Engineer: What surface does this nanobody cover on its target, a response regulatory domain-containing protein from Bacteria? The sequence may be one domain of a longer protein. Here are both chains, numbered sequentially.

Target: MSRILVVEDNEGNLELIRVVLEMAGYEVIGASSADVGLLAARKAHPDLILMDMHLPGMDGYEATRIIKGDKELKHIPVIAVTAVTDRTDEERVRACGCEGFIAKPVDTRSLAAQIAEFLKLGGVEPS

Starting nanobody: QVQLQESGGGLVQPGGSLRLSCAASGTTSVLNAMGWYRQAPGKERELVASILKTGITRYAESVEGRFTISRDNVKNTLYLQMNSLKPEDTAMYYCRDYFGGSWGQGTQVTVSS

Here is the predicted structure of the unmutated complex.
Amino acid sequence: MSRILVVEDNEGNLELIRVVLEMAGYEVIGASSADVGLLAARKAHPDLILMDMHLPGMDGYEATRIIKGDKELKHIPVIAVTAVTDRTDEERVRACGCEGFIAKPVDTRSLAAQIAEFLKLGGVEPS
Amino acid sequence: QVQLQESGGGLVQPGGSLRLSCAASGTTSVLNAMGWYRQAPGKERELVASILKTGITRYAESVEGRFTISRDNVKNTLYLQMNSLKPEDTAMYYCRDYFGGSWGQGTQVTVSS
């Protein structure tokens, strides 16, 4: 069972993502802040991280740079969850080390298929 | 949007080697995760190899030990070195930028005696 860490400070958004992914057969670990997310990544060893880029305190860009600079975590694909609406936003997401993005608002009909494709990057077969 | 152009395919005998290239344009930054896929006639497109921005690579079991994915961040180019080619490797090979979901047009590899 593939394990997905979801870092999202909005409880409604987190629960929406959790429900969709759990129904698709994934194990979901939620984190309400980047700091909690980093601790969860080290403890749970997720196969993929969904990172809301706009978090209070440490934002998703800084959190992703920390993950990608950490020898124990850098193998985990990080996928941005963000409203990428122009080239400047896309370039920021690419530069921090995200391997892809999922546009807000999250499309609940396509989310599971998007996750399955990104999991291939980590060498984990889709569940 | 990132634009991808594959090259380097061709006709080669069993046991031969080819090096595929995928030139990326439309971005000034180092590309994120990229991969090579292949599609043989009548089959679904399958992942052959992938490489993360961090340099970590993954291979399909059928090509491990024979194929090597690499990237040149200065040229913004992805490579696939294919050694010990078999007739079963015959396919159209596609480059993918995972971030934007872009595909190249493909380059044909034909392994035939």

Analyst: It covers a mixed surface near the target's C-terminal end. The target supplies a helix with E90, V93 and R94, a loop and strand from G97 to F101, a second helix ending at K120, and the loop after it. K74 and H75 form another edge. So there are charged side chains around greasy patches and exposed backbone. In the binder, CDR3 brings F99 against the first helix and strand, Y98 against the target's L121, and R96 and D97 into salt bridges with the target's E117 and R94. CDR1 contributes N32 and A33, and CDR2 lies over H75, L121 and the nearby loop. All of this is computed: the structures and the outcomes come from a model's judgement of the interface, not from measurement.

Engineer: Start in CDR2 with L52W. The binder's L52 lies against the target's H75, E99 and L121. Would the larger aromatic be preferred over the incumbent?

Analyst: No, the incumbent is predicted to bind better. The model doesn't place W52 with confidence, so its contacts can't be read. The likely reason is size: tryptophan may be too bulky for a space that leucine fills. L52 stays.

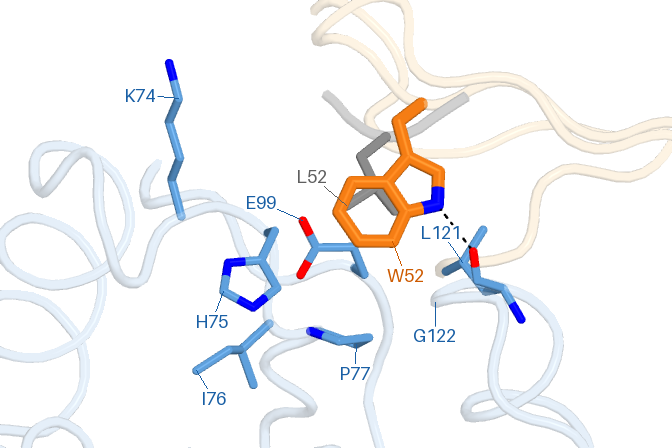
Close-up of L52W, with the old side chain gray, the new one orange and target residues including H75, E99 and L121 blue. In every panel, a dashed line is a polar contact in that particular model; the discussion ignores those that don't recur across predictions.

Engineer: Next is I56G, also in CDR2. I56 rests on the target's K74 and H75, and glycine has no side chain to do that. Is the swap tolerated without loss of affinity?

Analyst: Yes, and predicted affinity even improves, by a large margin. G56 only grazes the target's G122 and G123. Around it, the binder's S50 gains a hydrogen bond to the backbone of K120, T54 gains one to the backbone of K74, and L52 reaches G122, while N32 loses some contacts with R94 and E99. Perhaps removing the bulk lets the rest of CDR2 settle closer. This candidate becomes the incumbent.

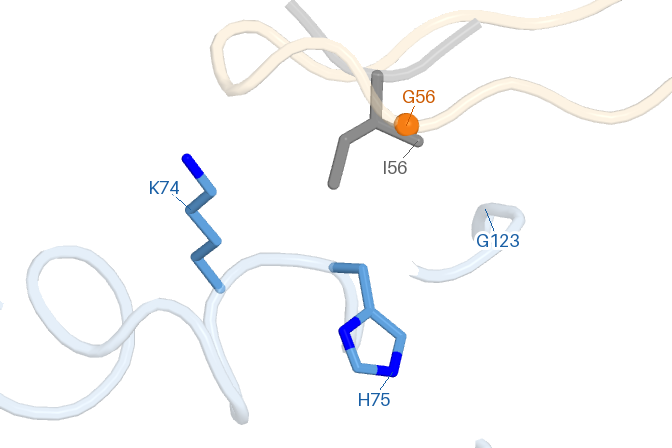
Close-up of I56G, with the target's K74, H75 and G123.

Engineer: On to CDR1 and L31Y. L31 makes only slight contact with the target's R94. Does tyrosine bind better or worse than the incumbent?

Analyst: Far worse, by prediction. Y31 finds no lasting contact with the target, and its neighbour N32 loses its hydrogen bond to the backbone of R94. The bulkier ring may disturb N32, though the contacts explain only part of so large a drop. L31 is kept.

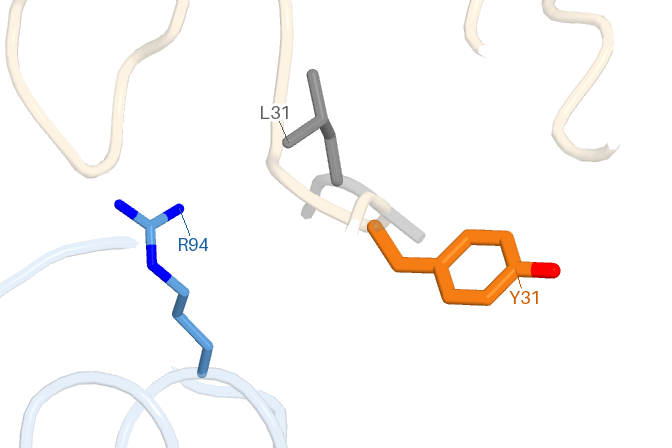
Close-up of L31Y, with the target's R94.

Engineer: Now F99N in CDR3. F99 sits among the target's E90, V93, R94, C98, E99, G100 and F101, and its backbone pairs with that of E99. Does the candidate gain or lose affinity?

Analyst: It loses affinity heavily in the model's view. N99 has no reliable placement. A small polar side chain probably can't replace the broad greasy contact of phenylalanine. The incumbent is unchanged.

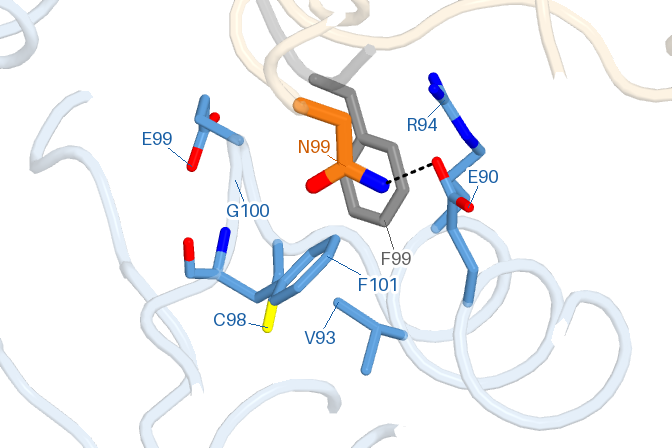
Close-up of F99N, with the target's E90, V93, R94, C98, E99, G100 and F101.

Engineer: Back to position 52 with L52I. L52 now touches the target's H75, E99, L121 and G122. Isoleucine is just as greasy but shaped differently. Is binding increased, decreased or unchanged?

Analyst: Increased, according to the prediction. I52 keeps H75, E99 and L121 but gives up G122, while the binder's N32 now lies against G97, C98 and E99. Isoleucine's shape may suit this spot a little better. The swap is carried forward.

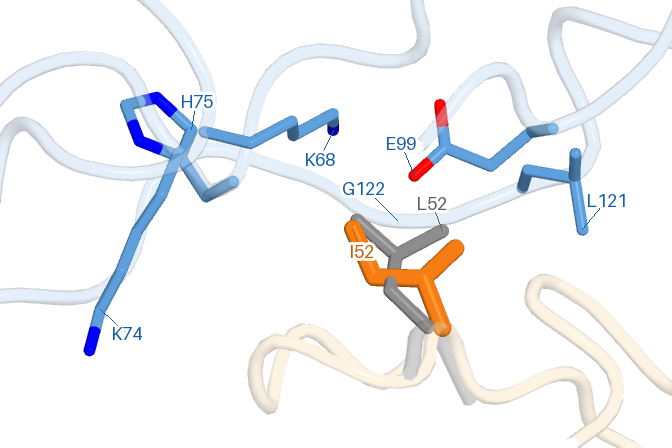
Close-up of L52I, with target residues including H75, E99, L121 and G122.

Engineer: Then a pair in CDR2, T54N/R58N. T54 touches the target's K74 and hydrogen-bonds to its backbone; R58 lies along K120. Would this candidate be preferred over the incumbent?

Analyst: No, the incumbent is predicted to bind far better. N54 still touches K74 but loses the hydrogen bond, and N58 swaps its packing on K120 for a hydrogen bond to that residue's backbone. New contacts from the binder's T27 to E91 and L31 to R94 don't compensate. Asparagine is shorter than arginine, which may matter at 58, but the pair can't be split into separate effects. Both original residues stay.

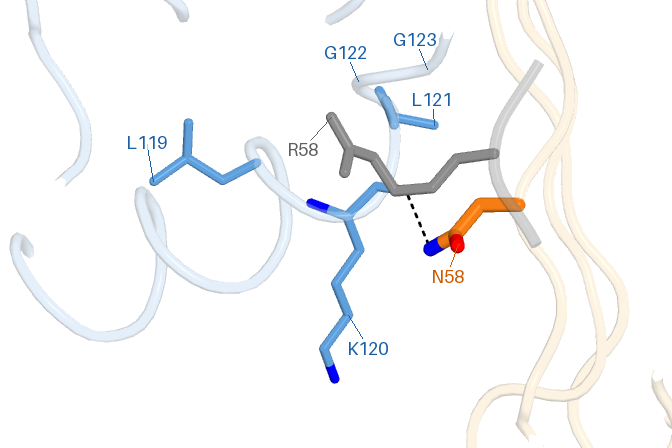
Close-up of the R58N part of the pair, with the target's L119, K120, L121, G122 and G123.

Engineer: What about G56S? G56 just brushes the target's G122 and E125. Is a small polar side chain tolerated there?

Analyst: Yes, with predicted affinity about unchanged. S56 now rests on H75 and G122, yet that brings no clear benefit. Serine is probably small enough to fit without adding much. The incumbent keeps G56.

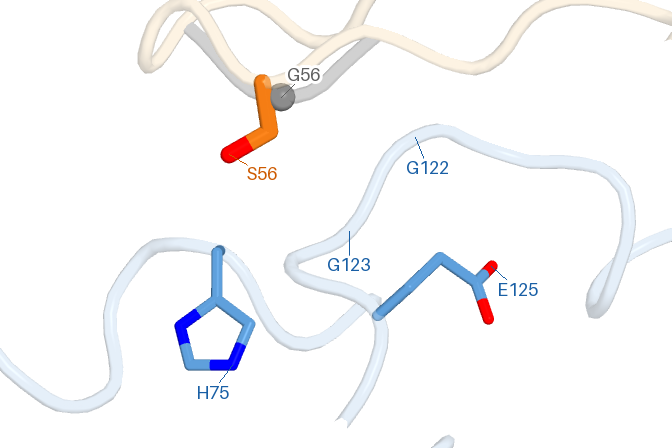
Close-up of G56S, with the target's H75, G122, G123 and E125.

Engineer: In CDR3, Y98V replaces an aromatic ring that lies on the target's L121. Better or worse than the incumbent?

Analyst: Far worse, as modelled. V98 still reaches L121, but the binder's Y37 loses its hydrogen bond to E117, I52 shifts from L121 to G122, and N32 leaves E99. Valine likely fills too little of the space the ring occupied. Y98 remains.

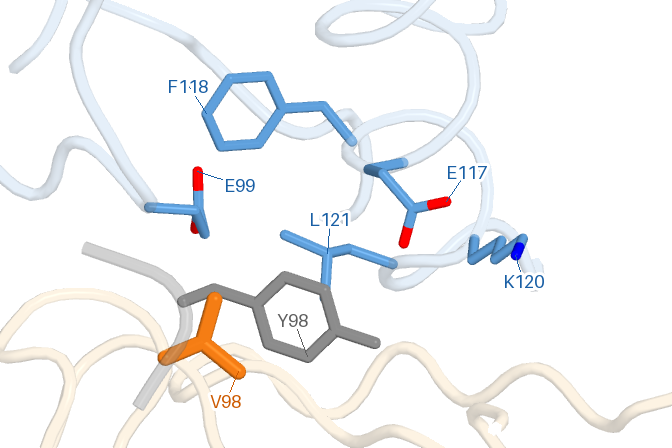
Close-up of Y98V, with the target's E99, E117, F118, K120 and L121.

Engineer: Try I52N. I52 is held against the target's H75, E99 and L121. Does a polar side chain there gain or lose affinity?

Analyst: It loses a great deal of predicted affinity. N52 has only faint contact with H75, E99, G122 and G123, and the binder's T54 drops its hydrogen bond to the backbone of K74. A new hydrogen bond from T27 to E91 doesn't make up for it. Asparagine is probably too polar for a greasy contact. I52 holds its place.

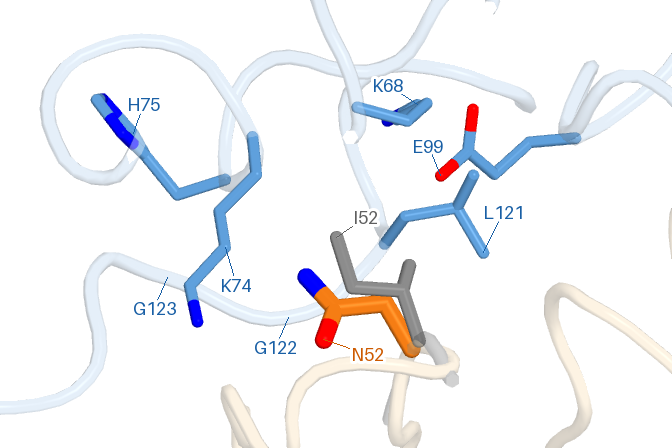
Close-up of I52N, with target residues including K74, H75, E99 and L121.

Engineer: R58Q removes a positive charge but keeps a fairly long side chain. R58 lies against the target's K120. How would you classify the effect?

Analyst: Unchanged, or close to it, by prediction. Q58 stays on K120, adds L121, and hydrogen-bonds to the backbone of L119 and L121. So the charge itself seems dispensable, which makes sense beside a lysine. The incumbent retains R58.

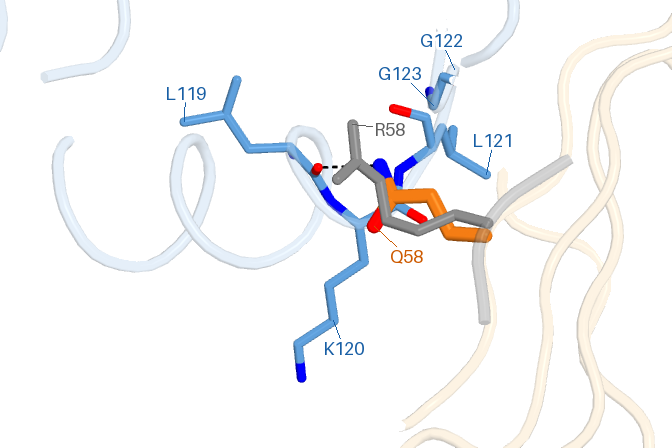
Close-up of R58Q, with the target's L119, K120, L121, G122 and G123.

Engineer: V30A trims a CDR1 side chain that has no lasting contact with the target. Would it be preferred?

Analyst: No; neither is predicted to bind better. A30 makes no lasting contact either, so there is little at the interface for the swap to alter. V30 stays.

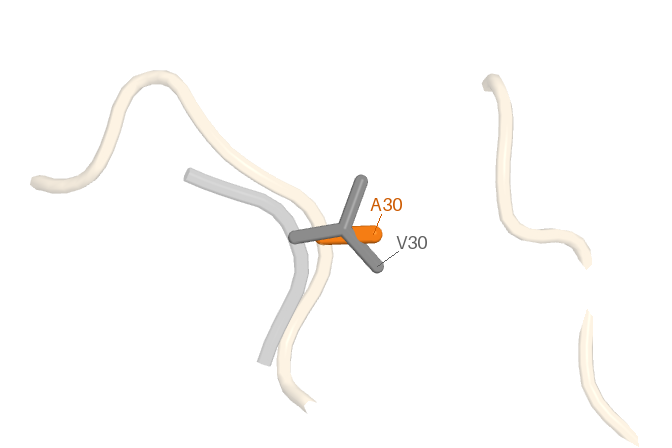
Close-up of V30A, where no target residue is near enough to be drawn.

Engineer: Nearby, S29V puts a greasy side chain where S29 lightly touches the target's E91 and R94. Is it tolerated?

Analyst: Yes, with about the same predicted affinity. V29 lies more firmly on R94, but a greasy contact with a charged side chain probably adds little here. The incumbent keeps S29.

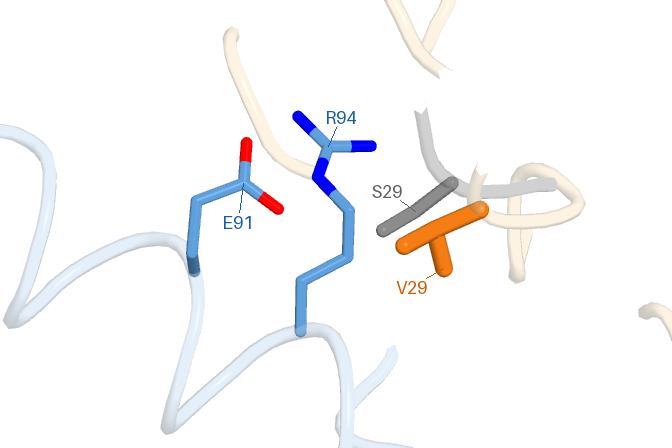
Close-up of S29V, with the target's E91 and R94.

Engineer: Return to F99, this time with F99I. The ring's neighbours on the target are still E90, V93, R94, C98, E99, G100 and F101. Isoleucine is greasy too, so is it better or worse?

Analyst: Far worse in the prediction. I99 keeps most of those neighbours but loses F101 and the backbone pairing with E99. The binder's N32 also leaves G97 and E99, and its D97 sits near the like-charged E90. Greasiness alone seems insufficient; the larger aromatic ring probably fills this site better. F99 is retained.

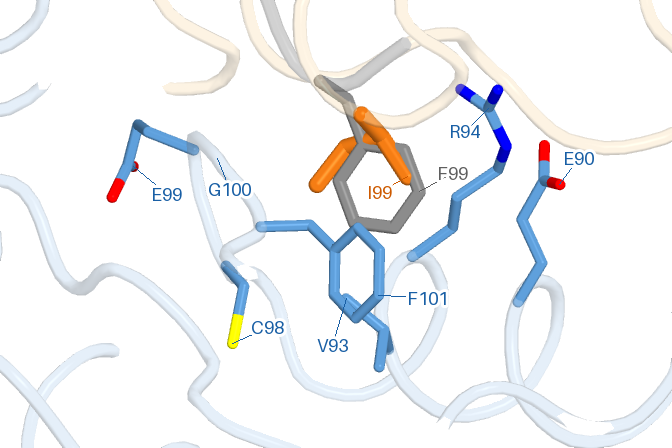
Close-up of F99I, with the target's E90, V93, R94, C98, E99, G100 and F101.

Engineer: G26D adds a negative charge at the start of CDR1, where G26 is only marginally in touch with the target's R87. Does affinity rise or fall?

Analyst: Neither; predicted affinity is conserved. D26 makes no lasting contact, so the added charge apparently finds no partner. G26 stays in the incumbent.

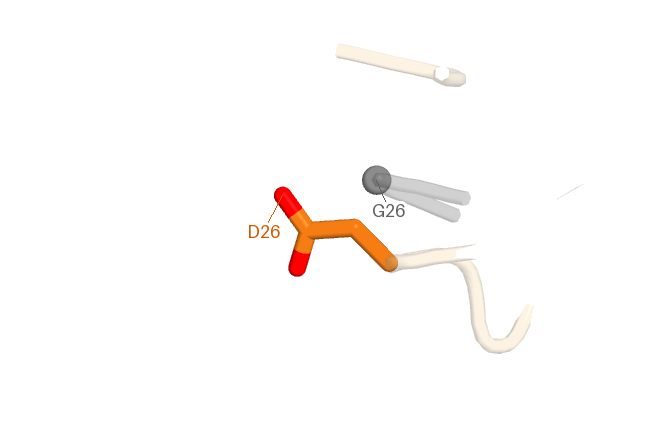
Close-up of G26D, where no target residue is near enough to be drawn.

Engineer: Position 52 again, with I52T. Threonine is branched like isoleucine but smaller and more polar. I52 covers the target's H75, E99 and L121. What is the effect?

Analyst: Strongly decreased, the model suggests. T52 makes only weak contact with E99, L121 and G122, and the binder's T54 loses its hold on K74. N32 gains a hydrogen bond to R94 but leaves G97. Branching alone evidently isn't enough; the lost greasy surface is the likelier cause. I52 is kept.

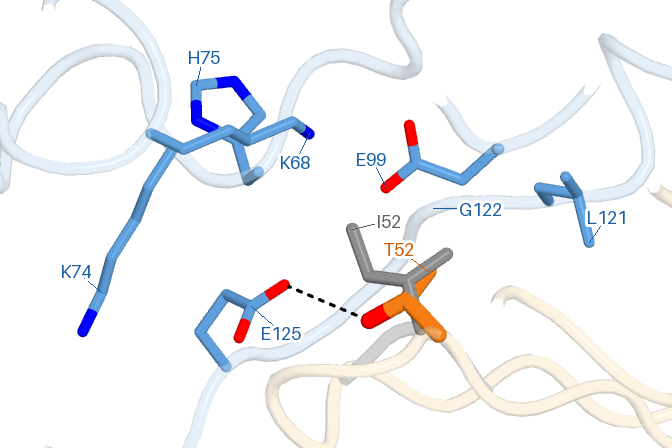
Close-up of I52T, with target residues including K74, H75, E99 and L121.

Engineer: R58Y puts an aromatic ring beside the target's K120, where R58 now lies. Would it beat the incumbent?

Analyst: No, the incumbent is predicted to bind far better. Y58 still covers K120, but the backbone pairing between the binder's F99 and the target's E99 disappears. The stiff, bulky ring may fit poorly, although the local contact doesn't show why. R58 stays.

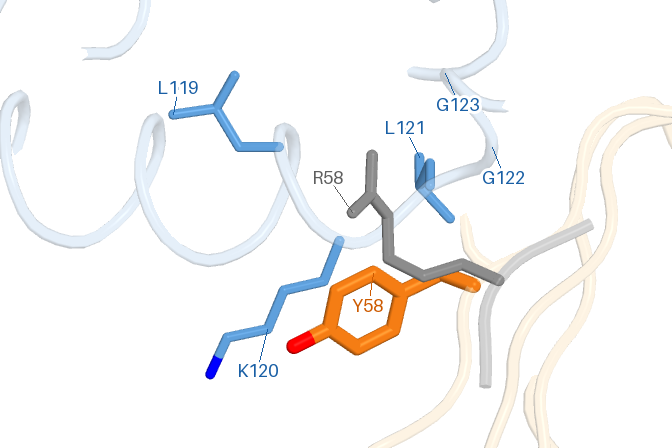
Close-up of R58Y, with the target's L119, K120, L121, G122 and G123.

Engineer: And R58T, a much shorter side chain at the same spot on K120. Is it tolerated?

Analyst: No, some affinity is predicted to be lost. T58 hydrogen-bonds to the backbone of G123 but no longer lies on K120. It is probably too short to cover that lysine. The incumbent is unchanged.

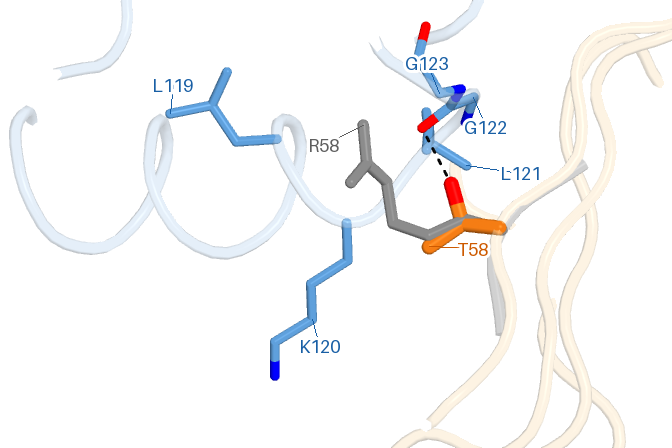
Close-up of R58T, with the target's L119, K120, L121, G122 and G123.

Engineer: Consider T57V/Y98F together. T57 barely meets the target's G122, and Y98 rests on L121. Phenylalanine keeps the ring but drops the hydroxyl. Better or worse?

Analyst: Better than the incumbent, by prediction. F98 covers K120 as well as L121, V57 makes light contact with G122, G123, V124 and P126, and the binder's T54 reaches K68. More greasy surface may help, but the swaps come together, so neither can be credited alone. This candidate becomes the incumbent.

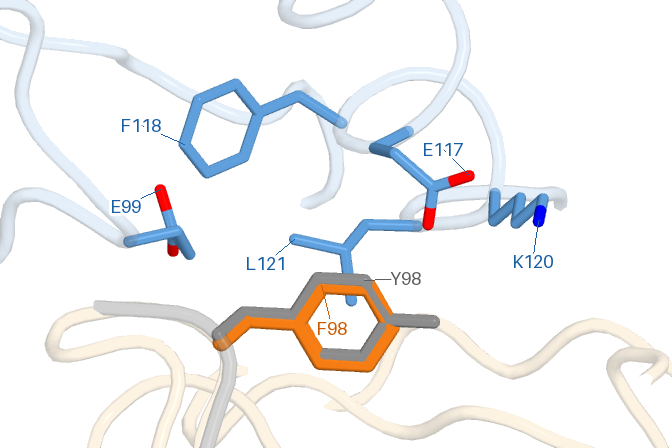
Close-up of the Y98F part of the pair, with the target's E99, E117, F118, K120 and L121.

Engineer: Which design stands at the end?

Analyst: This last candidate is the overall best, predicted to bind far better than the start. It carries L52I, I56G, T57V and Y98F.

Final nanobody: QVQLQESGGGLVQPGGSLRLSCAASGTTSVLNAMGWYRQAPGKERELVASIIKTGGVRYAESVEGRFTISRDNVKNTLYLQMNSLKPEDTAMYYCRDFFGGSWGQGTQVTVSS

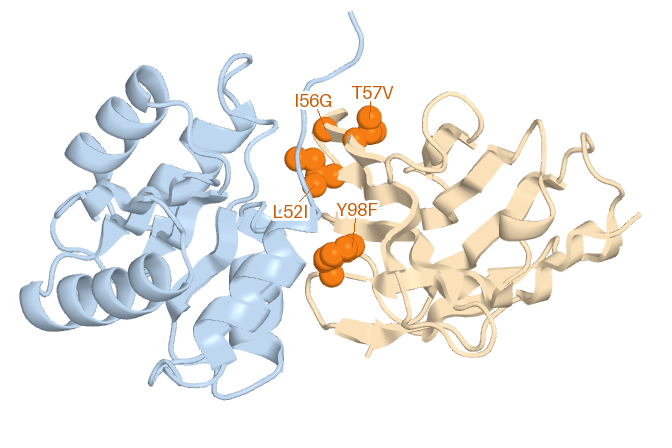
The whole final complex, target pale blue and binder pale orange, with the side chains that differ from the start as orange spheres.

Engineer: So what does this target want from a binder?

Analyst: The predictions favor a large aromatic at 99, against the target's first helix and strand; asparagine and isoleucine both fall far short. At 98 they favor an aromatic over valine, with phenylalanine promising but tested only alongside T57V. Position 52 wants a mid-sized greasy side chain, isoleucine ahead of leucine; avoid tryptophan's bulk and the polar asparagine and threonine. At 56, stay small: glycine and serine score alike, and isoleucine is far worse than glycine. At 58, use a long, flexible, polar side chain such as arginine or glutamine, not threonine or tyrosine. Asparagine is doubtful there, having been tried only with T54N.

In CDR1, keep L31 rather than tyrosine, and protect N32's hydrogen bonds to the target's backbone. Positions 26, 29 and 30 tolerate the swaps tried, so they offer little leverage. The salt bridges from R96 to E117 and D97 to R94 persist in the final model and look worth keeping, though no swap tests them directly.